# Refining a minibinder against a DUF222 protein

The starting design is a helical minibinder of 64 residues that sits against a mostly helical surface of its target, a DUF222 domain-containing protein from Actinomycetes. All structures here are computed, and the effect of each change is inferred from the modelled interface rather than measured.

Target sequence: MTWDAYNRRKETLRDMLAIADERRDVTLTELLDTLDGDHLAFANETELLFDLQMAWFQRLSGQMDRLVTEGQETPELMAVTAWVDTAAQMPGARALLDSHRNDPALAKAFAKELSFLAMSAGVPMNHPDRTDHGRRIMDSARESAITPVVSVKEPADESQHGLMARLRSVIAA

Starting design: MTHEEALDRAYQIADEEGITTKREILKIFAILSREAGLPPPIGYLMFDLEDDEVIEVIEEVENL

Here is the predicted structure of the unmutated complex.
């Protein structure tokens, strides 16, 4: 892929994500219909889905790095929090990925996400149960996103600790 | 430098050098990340490479 093609693909994806965040019911087909002629950043829905999952991973990896640097919680809680924070920052991408979570074309990519979540929580990459552990982390994150425990009125520095306490409560239950 | 900036730079270098294979582009990315003092970009690599390829790329970069 040339540097110009790479940049065009990134810009197109950024624009599509902005549309998805504003219009939470937009479909992949509708996003692809926004493409002009033959600039062809994405040939089909599968290519767009892979790049959406890559964009999701990039943000998730960044959130994990931030939380590890802050060093305040167990690795499992940090993985759950990273997922929740990423979903809050990219609600349109999360909605599109959720709509296609059962697409067999993405089964490997989702298994890799589960493995990444497990590894981030301290499970070795070669562990035979890593995807099961990653699934438990993802399920915990989704439950936390649906059932907020406490609305917290706090200084910005303490809001992160309040979120972790809520997540810890959900995980322990 | 962030992992996103390192990835951008890896694609730029690959284009300049005529490198078109994804594995080699992602290896350049891992090298740039190491040189910038960033953690290994395991999450990014896991998406585009098989698990054993991720391990190989990380080990190749560590042995440079």
């Amino acid at each position: 892929m040339t540097w110009d093609a790479y940049n065009r693909r990134k810009e197109t994806l950024r624009d599509m994500l902005a549309i998805a965040d504003e219009r939470r019911d937009v479909t992949l087909t509708e996003l692809l219909d926004t493409l002009d002629g033959d600039h062809l950043a994405f040939a089909n829905e599968t290519e767009l889905l892979f790049d959406l999952q890559m964009a999701w991973f990039q943000r998730l990896s960044g959130q994990m790095d931030r939380l590890v640097t802050e060093g305040q919680e167990t690795p499992e809680l940090m993985a759950v929090t990273a997922w929740v924070d990423t979903a809050a920052q990219m609600p349109g991408a999360r909605a599109l990925l959720d709509s296609h979570r059962n697409d067999p074309a993405l089964a490997k990519a989702f298994a890799k996400e589960l493995s990444f979540l497990a590894m981030s929580a301290g499970v070795p990459m070669n562990h035979p149960d890593r995807t099961d552990h990653g699934r438990r982390i993802m399920d915990s994150a989704r439950e936390s996103a649906i059932t907020p425990v406490v609305s917290v009125k706090e200084p910005a520095d303490e809001s992160q600790h309040g979120l972790m306490a809520r997540l810890r409560s959900v995980i322990a239950a | 430098m962030t992992h996103e900036e390192a990835l951008d730079r890896a694609y730029q270098i690959a284009d300049e050098e005529g490198i078109t294979t994804k594995r080699e582009i992602l290896k350049i990315f891992a090298i740039l990340s190491r040189e910038a003092g960033l953690p290994p970009p395991i999450g990014y690599l896991m998406f585009d490479l098989e698990d054993d390829e991720v391990i190989e790329v990380i080990e190749e970069v560590e042995n440079l």

The binder meets the target in two areas. Its helix 1 lies along the target's N-terminal end, where binder D8, Y11, Q12 and D15 gather around target W3, and binder E4 and D8 form salt bridges with target K10.

In helix 3, binder I42, Y44, M46 and F47 cover a surface that includes target M54, F57, S61, F116 and M119. Just beyond, binder E50 pairs with target K108, and binder D51 with target K112 and R130.

Each design below changes the binder and is compared with the reference, the best design so far. The starting design is the first reference.

## 1. D15P/L49A

D15P/L49A is predicted to be harmful. In the reference, binder D15 in helix 1 hydrogen-bonds to the backbone of target W3, and the backbone of binder loop residue L49 bonds to target K112. The new design cannot be placed reliably, so its contacts are unknown. Proline lacks aspartate's hydrogen-bonding side chain and tends to disrupt helices, but either change could be responsible. Neither is kept.

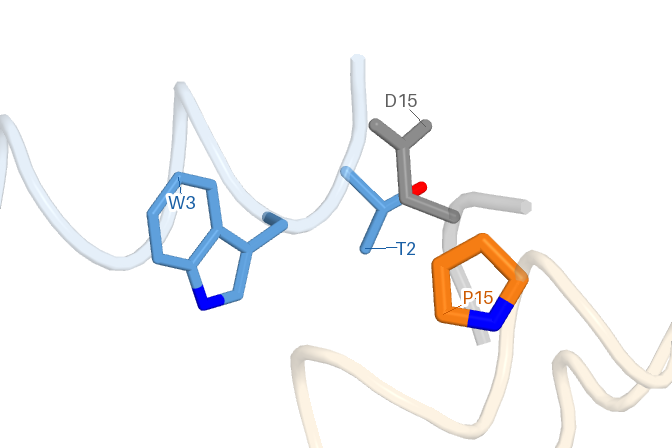
D15P beside target T2 and W3, with the old side chain in gray, the new one in orange and target residues in blue. Dashes in these pictures mark polar contacts in a single prediction; the text counts only contacts that most of the models share.

## 2. Y11L/F47W

With Y11L/F47W, predicted binding is reduced. Binder Y11 normally rests against target W3 and Y6, and binder F47 against target Q53, M54, F57 and A109. Again no dependable model of the complex emerges. Leucine may cover the aromatic pair poorly, or tryptophan may be too bulky for its site. The reference stays.

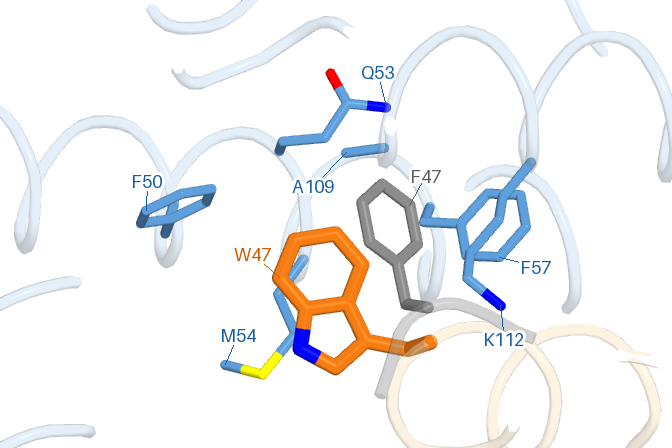
F47W among target F50, Q53, M54, F57, A109 and K112.

## 3. F29Y/G43A

F29Y/G43A leaves predicted binding about unchanged. Binder position 29, in helix 2, has no lasting contact with the target as either residue. Binder G43 in helix 3 grazes target F57, S61 and F116, whereas A43 has no consistent partner.

The binder also shifts. Its Y44 leaves target Q58 and S61, and its M46 loses a backbone hydrogen bond to target K112. In exchange, binder I42 reaches target F116, binder M46 meets target M54, and binder D48 pairs with target K108. Gains and losses may cancel, and the changes are not carried forward.

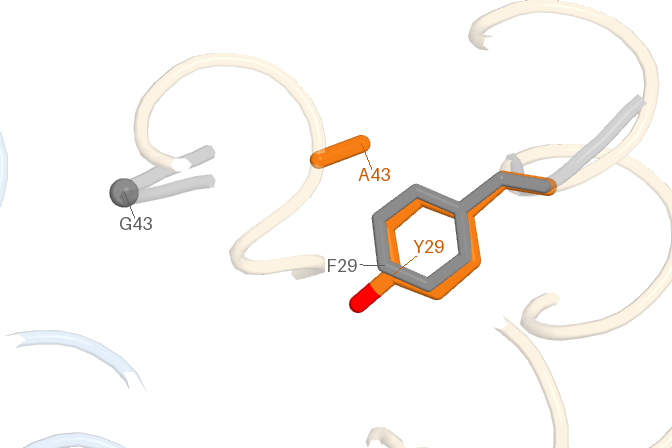
G43A and F29Y, with the old binder laid onto the new pose.

## 4. A30V/V57L

A30V/V57L is predicted to be very helpful. Binder positions 30 and 57, in helices 2 and 4, make no sustained contact with the target before or after, so contacts do not explain the gain. One possibility is that larger hydrophobic side chains fill out the binder's core and steady its helices. This design becomes the reference, with the credit belonging to the pair.

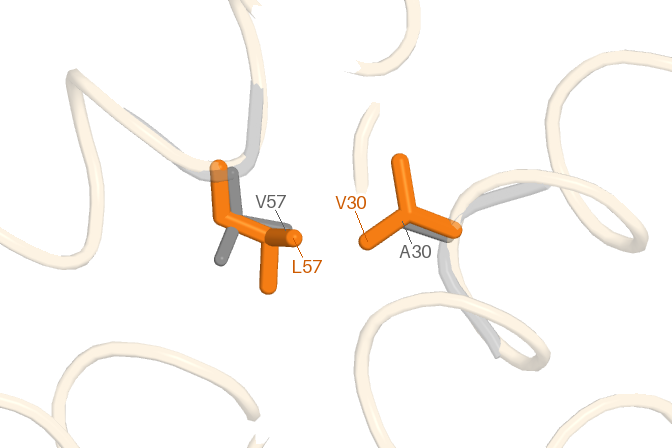
A30V and V57L, with the old binder superimposed on the new pose.

## 5. E17K/I42M

Predicted binding is improved by E17K/I42M. Binder position 17, in helix 1, stays off the interface. In helix 3, binder I42 touches target M119, while M42 reaches target M125 as well. Elsewhere, binder P39 settles against target D65, and binder V54 against target M125. A long, flexible methionine plausibly suits this methionine-rich patch, although the charge reversal at 17 may also contribute. Both changes join the reference.

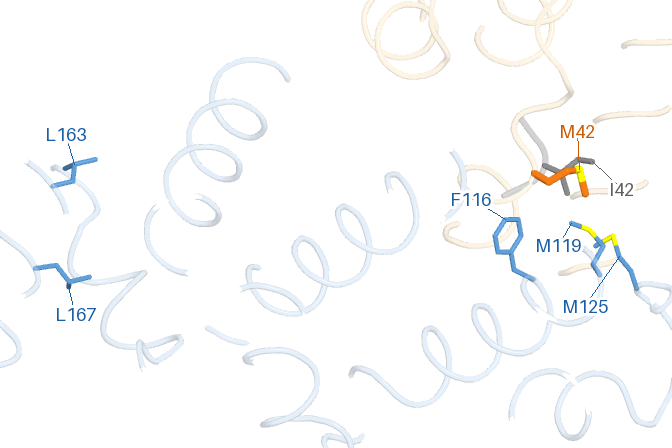
I42M with target F116, M119, M125, L163 and L167.

## 6. Y44F/F47L

Y44F/F47L sharply reduces predicted binding. Binder F44 still lies against target Q58 and S61 without the tyrosine hydroxyl. Binder L47 keeps target M54 and F57, but gives up F50, Q53 and a backbone hydrogen bond to K112. Binder E4 also trades target K10 for R59, and binder D51 loses its salt bridge to target R130. The contacts suggest that leucine underfills the phenylalanine site, though the missing hydroxyl could matter too. Both changes are dropped.

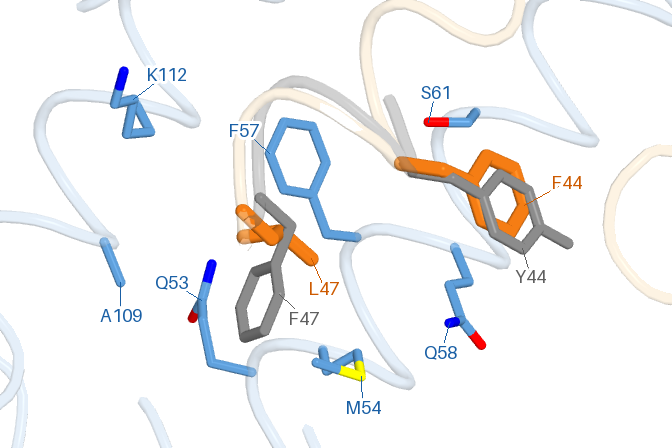
F47L and Y44F near target Q53, M54, F57, Q58, S61 and K112.

## 7. D15L/I55F

The pair D15L/I55F is predicted to be very harmful. Binder L15 still touches target W3, but loses both the hydrogen bond to its backbone and the contact with target T2. In helix 4, binder F55 meets target M125 as I55 does. Binder E4, D8 and M42 lose close contact with target K10, W3 and M125, respectively.

Aspartate suits the exposed backbone NH groups at the start of a helix, where target W3 sits, and leucine cannot bond to them. That may account for part of the loss. The reference stands.

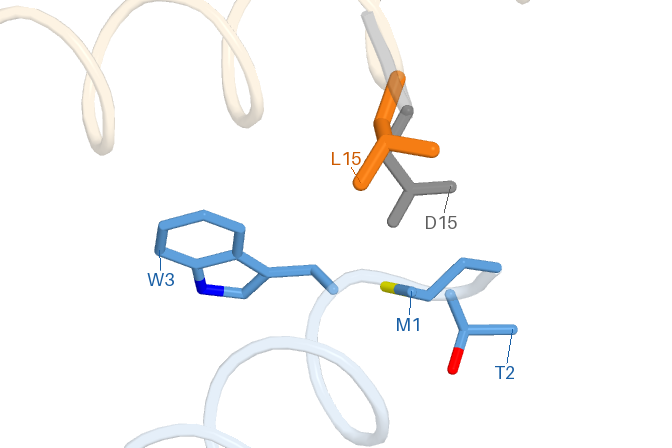
D15L next to target M1, T2 and W3.

## 8. L7W

On its own, L7W reduces predicted binding. Binder L7, in helix 1, only brushes target Y6 and Q58, and tryptophan engages them no further. Meanwhile binder E4 loses close contact with target K10, as does binder P39 with target D65. The large ring seems to disturb the fit without adding anything, and it is not kept.

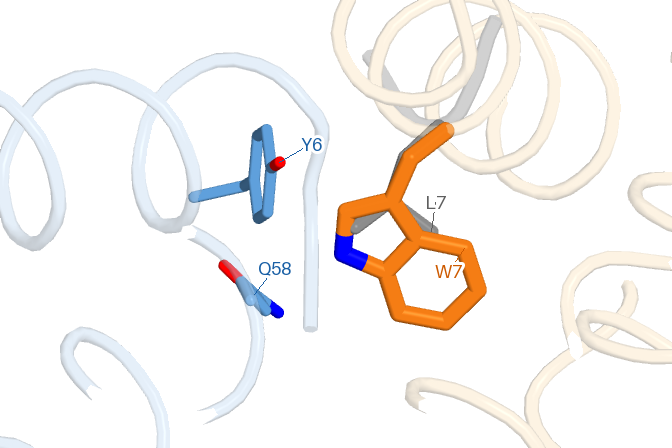
L7W with target Y6 and Q58.

## 9. D15K/M46F

Predicted binding is greatly reduced with D15K/M46F. In the reference, binder D15 bonds to the backbone of target W3, and binder M46 nestles among target S115, F116, M119 and M125. The new complex is too uncertain for its contacts to be read. Lysine's side chain cannot accept that hydrogen bond, and a rigid ring may not fit where methionine bends, so both are plausible causes. The design is set aside.

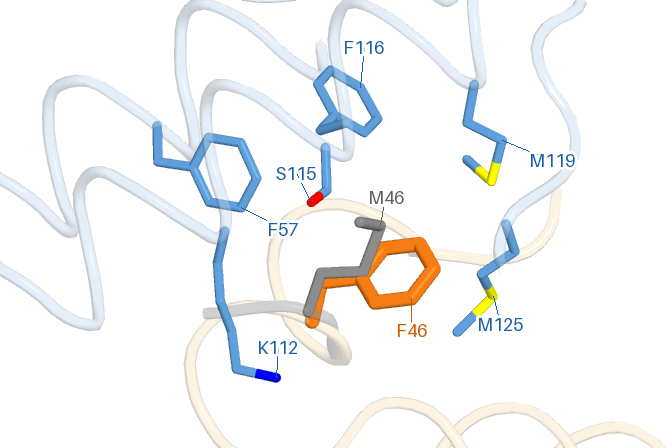
M46F among target F57, K112, S115, F116, M119 and M125.

## 10. P40I

P40I is predicted to be helpful. Binder P40, in the loop before helix 3, has no regular partner on the target. Isoleucine makes only glancing contact with target D65, and binder I55 comes away from target M125, so the contacts offer little explanation. Replacing proline may let the loop seat helix 3 more comfortably. The change enters the reference.

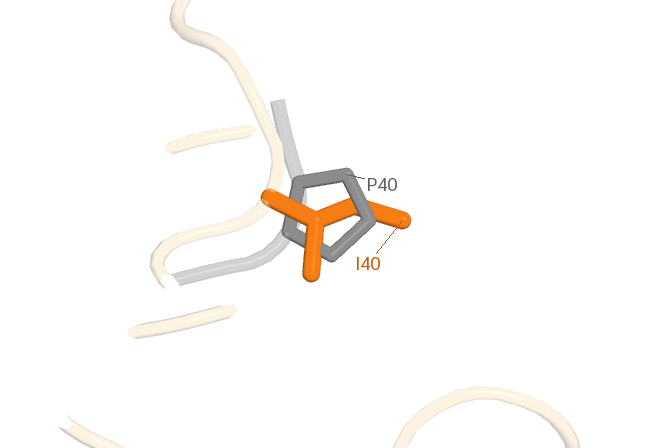
P40I, with no target residue near enough to be drawn.

## 11. Q12Y/Y44E

Together, Q12Y/Y44E reduce predicted binding. Binder Y12 leans on target W3, as glutamine does. Binder E44 hydrogen-bonds to target S61 but loses the tyrosine's packing against target Q58 and S61. Binder D8 gains contact with target Y6, and binder I55 with target M125. A hydrogen bond may be poor compensation for a broad aromatic face, although Q12Y could share the blame. Neither change is retained.

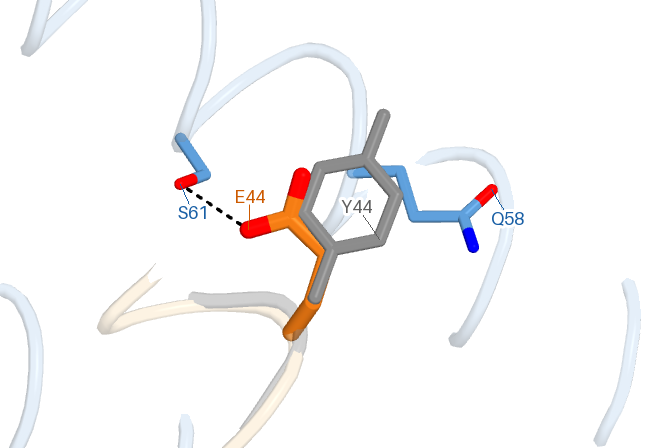
Y44E beside target Q58 and S61.

## 12. L7I/M46I

L7I/M46I is predicted to be strongly harmful. Binder L7 rests against target Y6 in the current reference, while I7 only skims it. Binder I46 keeps the backbone hydrogen bond to target K112 and lies against K112 and M119, but no longer reaches target S115, F116 or M125. Binder E4 loses its salt bridge, binder Y44 leaves target S61, and binder V54 leaves target M125.

Isoleucine branches near the backbone and has less reach than methionine, which probably leaves the site around position 46 partly empty. The reference remains.

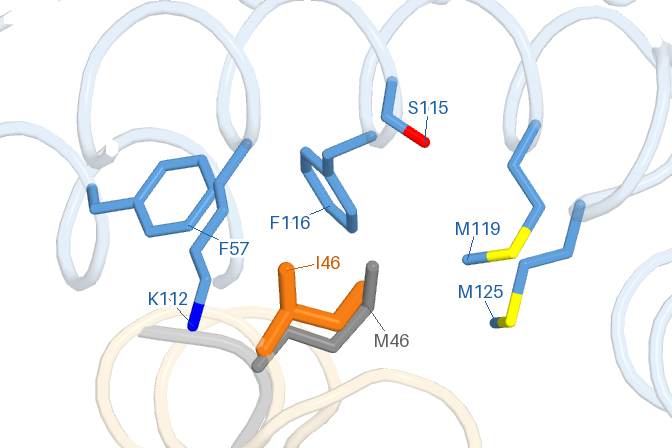
M46I with target F57, K112, S115, F116, M119 and M125.

## 13. E4D/Y44M

With E4D/Y44M, predicted binding is much reduced. Binder D4, though shorter, preserves the salt bridge to target K10. Binder M44 holds on to target Q58 but not S61, and target M125 now meets binder I55 in place of V54. Losing the flat ring at 44 is a likely cause, but aspartate's weaker preference for helices could also count. Both changes are discarded.

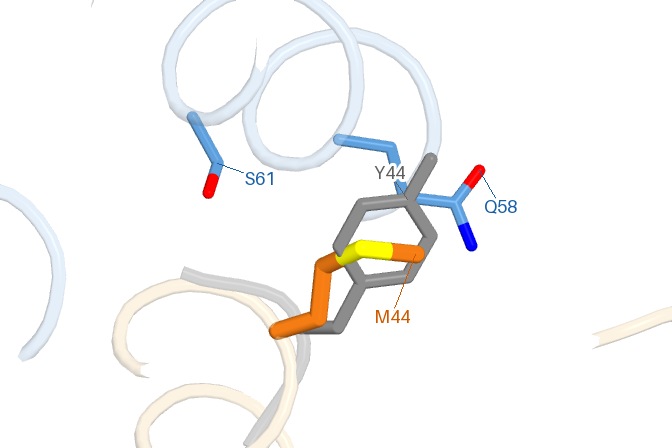
Y44M near target Q58 and S61.

## 14. Q12F/Y44E

Q12F/Y44E is predicted to be harmful. The contacts repeat those of design 11: binder F12 lies on target W3, binder E44 exchanges the tyrosine's packing for a hydrogen bond to target S61, and binder D8 and I55 gain the same neighbours. The shared Y44E is the natural suspect, yet both designs also put a ring at 12, so neither isolates it. The reference is kept.

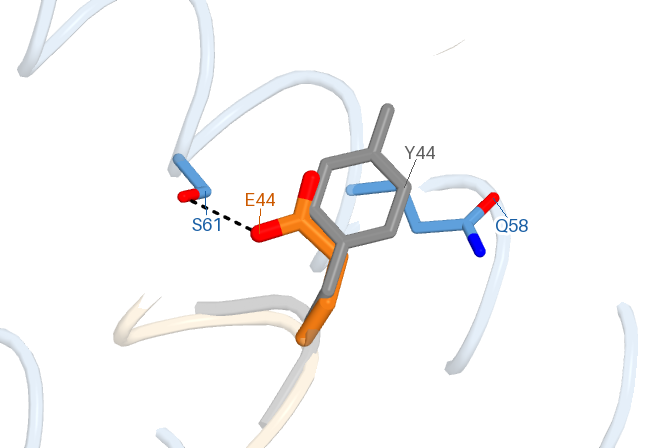
Y44E with target Q58 and S61.

## 15. D15H

The single change D15H reduces predicted binding. Binder H15 stays against target W3, but the hydrogen bond to its backbone and the contact with target T2 disappear, as they do with leucine. Binder I55 regains target M125 without making up the difference. Because this change comes alone, it is the clearest sign that a small, negatively charged acceptor suits the start of this target helix. D15 stays.

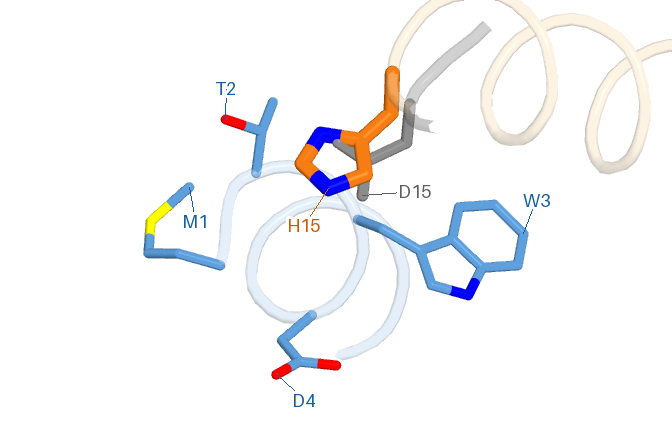
D15H beside target M1, T2, W3 and D4.

## 16. L7F/L49W

L7F/L49W brings a large reduction in predicted binding. Locally little differs: binder F7 still meets target Y6, and the backbone of binder W49 still bonds to target K112. Binder D8 even gains contact with target Y6, and binder D51 a salt bridge with target K112. However, binder M46 loses its backbone bond to target K112 and its contact with target M125. Added bulk at either position may unsettle helix 3, and the design is not pursued.

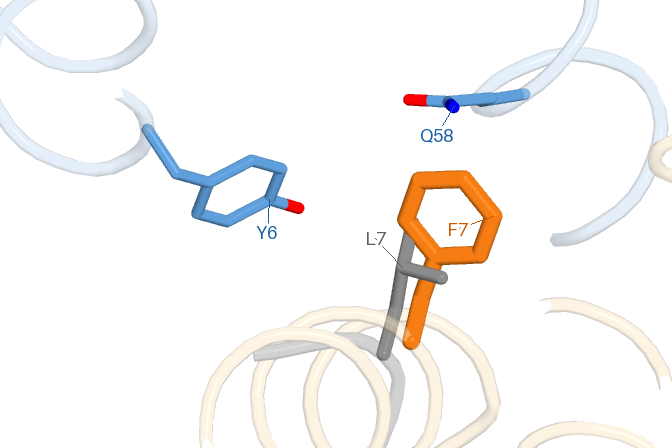
L7F near target Y6 and Q58.

## 17. E4I/F47V

E4I/F47V is predicted to be highly harmful. Binder I4 has no charge to pair with target K10 and drops out of the interface. Binder V47 keeps target M54 and F57 but falls short of F50 and Q53, as leucine does in design 6. Both areas of the interface lose contacts, so the cost cannot be assigned to one change. Neither is adopted.

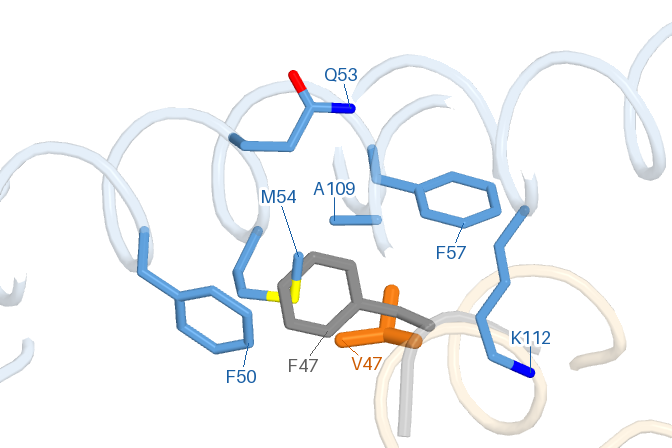
F47V among target F50, Q53, M54, F57, A109 and K112.

## 18. E50Q

E50Q is predicted to be harmless. Binder E50, in the loop after helix 3, forms a salt bridge with target K108, while neutral glutamine makes only faint contact with target K108 and K112. The bridge appears to add little, as is common for charge pairs exposed to water. With no clear gain, the reference keeps E50.

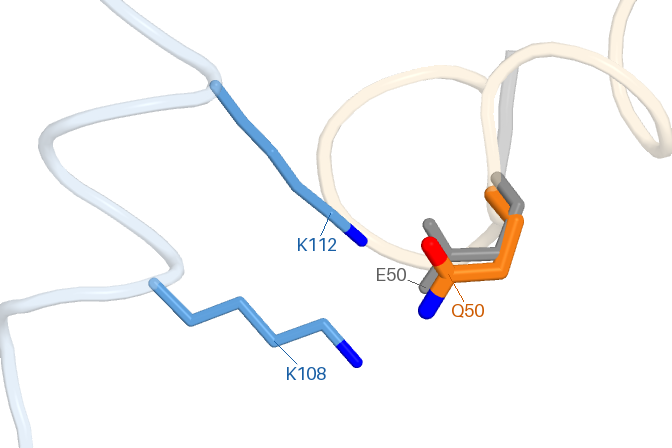
E50Q next to target K108 and K112.

## 19. E24D/F29M

Predicted binding is essentially unchanged by E24D/F29M. Both positions lie in binder helix 2 and stay clear of the interface before and after. One change preserves a negative charge and the other a hydrophobic side chain, which may be why they are tolerated. They are not carried forward.

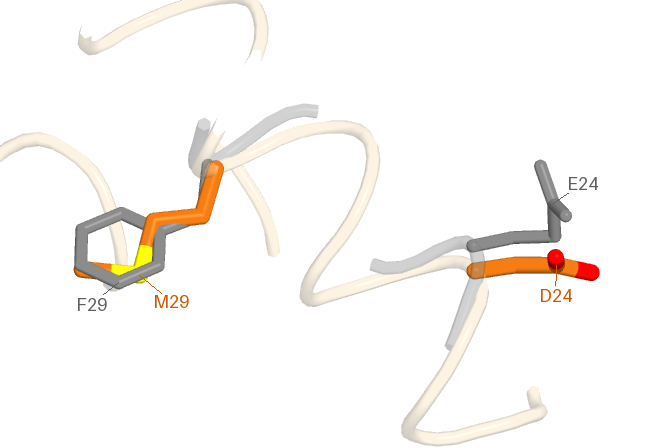
E24D and F29M, with no target residue close enough to show.

## The best design

The best design overall is design 10, which carries E17K/A30V/P40I/I42M/V57L. Its predicted binding is greatly improved over the start, and its interface is modelled with confidence.

Final design: MTHEEALDRAYQIADEKGITTKREILKIFVILSREAGLPIPMGYLMFDLEDDEVIELIEEVENL

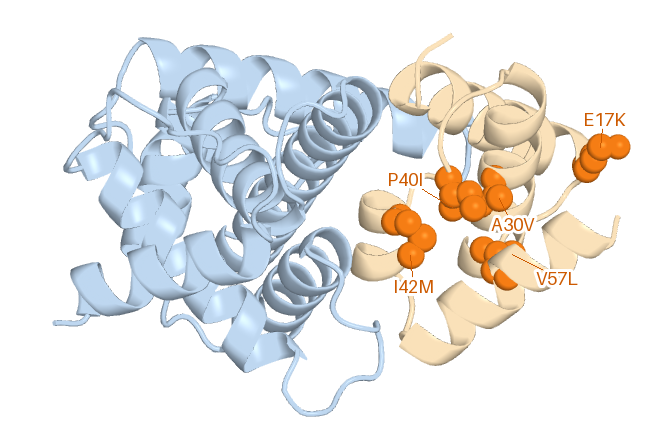
The whole final complex, with the target in pale blue, the binder in pale orange and side chains that differ from the start as orange spheres.

## What this target wants from a binder

Along binder helix 1, the predictions favor the original side chains. Binder D8, Y11 and Q12 surround target W3, binder L7, D8 and Y11 meet target Y6, and the acidic E4 and D8 face target K10. Aspartate is preferred at 15, where it bonds to the backbone of target W3.

In helix 3, they favor tyrosine at 44 against target Q58 and S61, a flexible methionine at 46 among target S115, F116, M119 and M125, and phenylalanine at 47 spanning target F50, Q53, M54 and F57. These preferences are inferred from paired changes, as is that for methionine at 42. The charge at binder position 50 appears dispensable.

Predicted gains come at the edge of the interface or away from it, with isoleucine at 40, E17K/I42M, and above all the larger hydrophobic pair at 30 and 57. The predictions argue against bulky rings at 7, giving up the hydrogen bond at 15, removing the ring at 44, branched or aromatic side chains at 46, and smaller or larger ones at 47.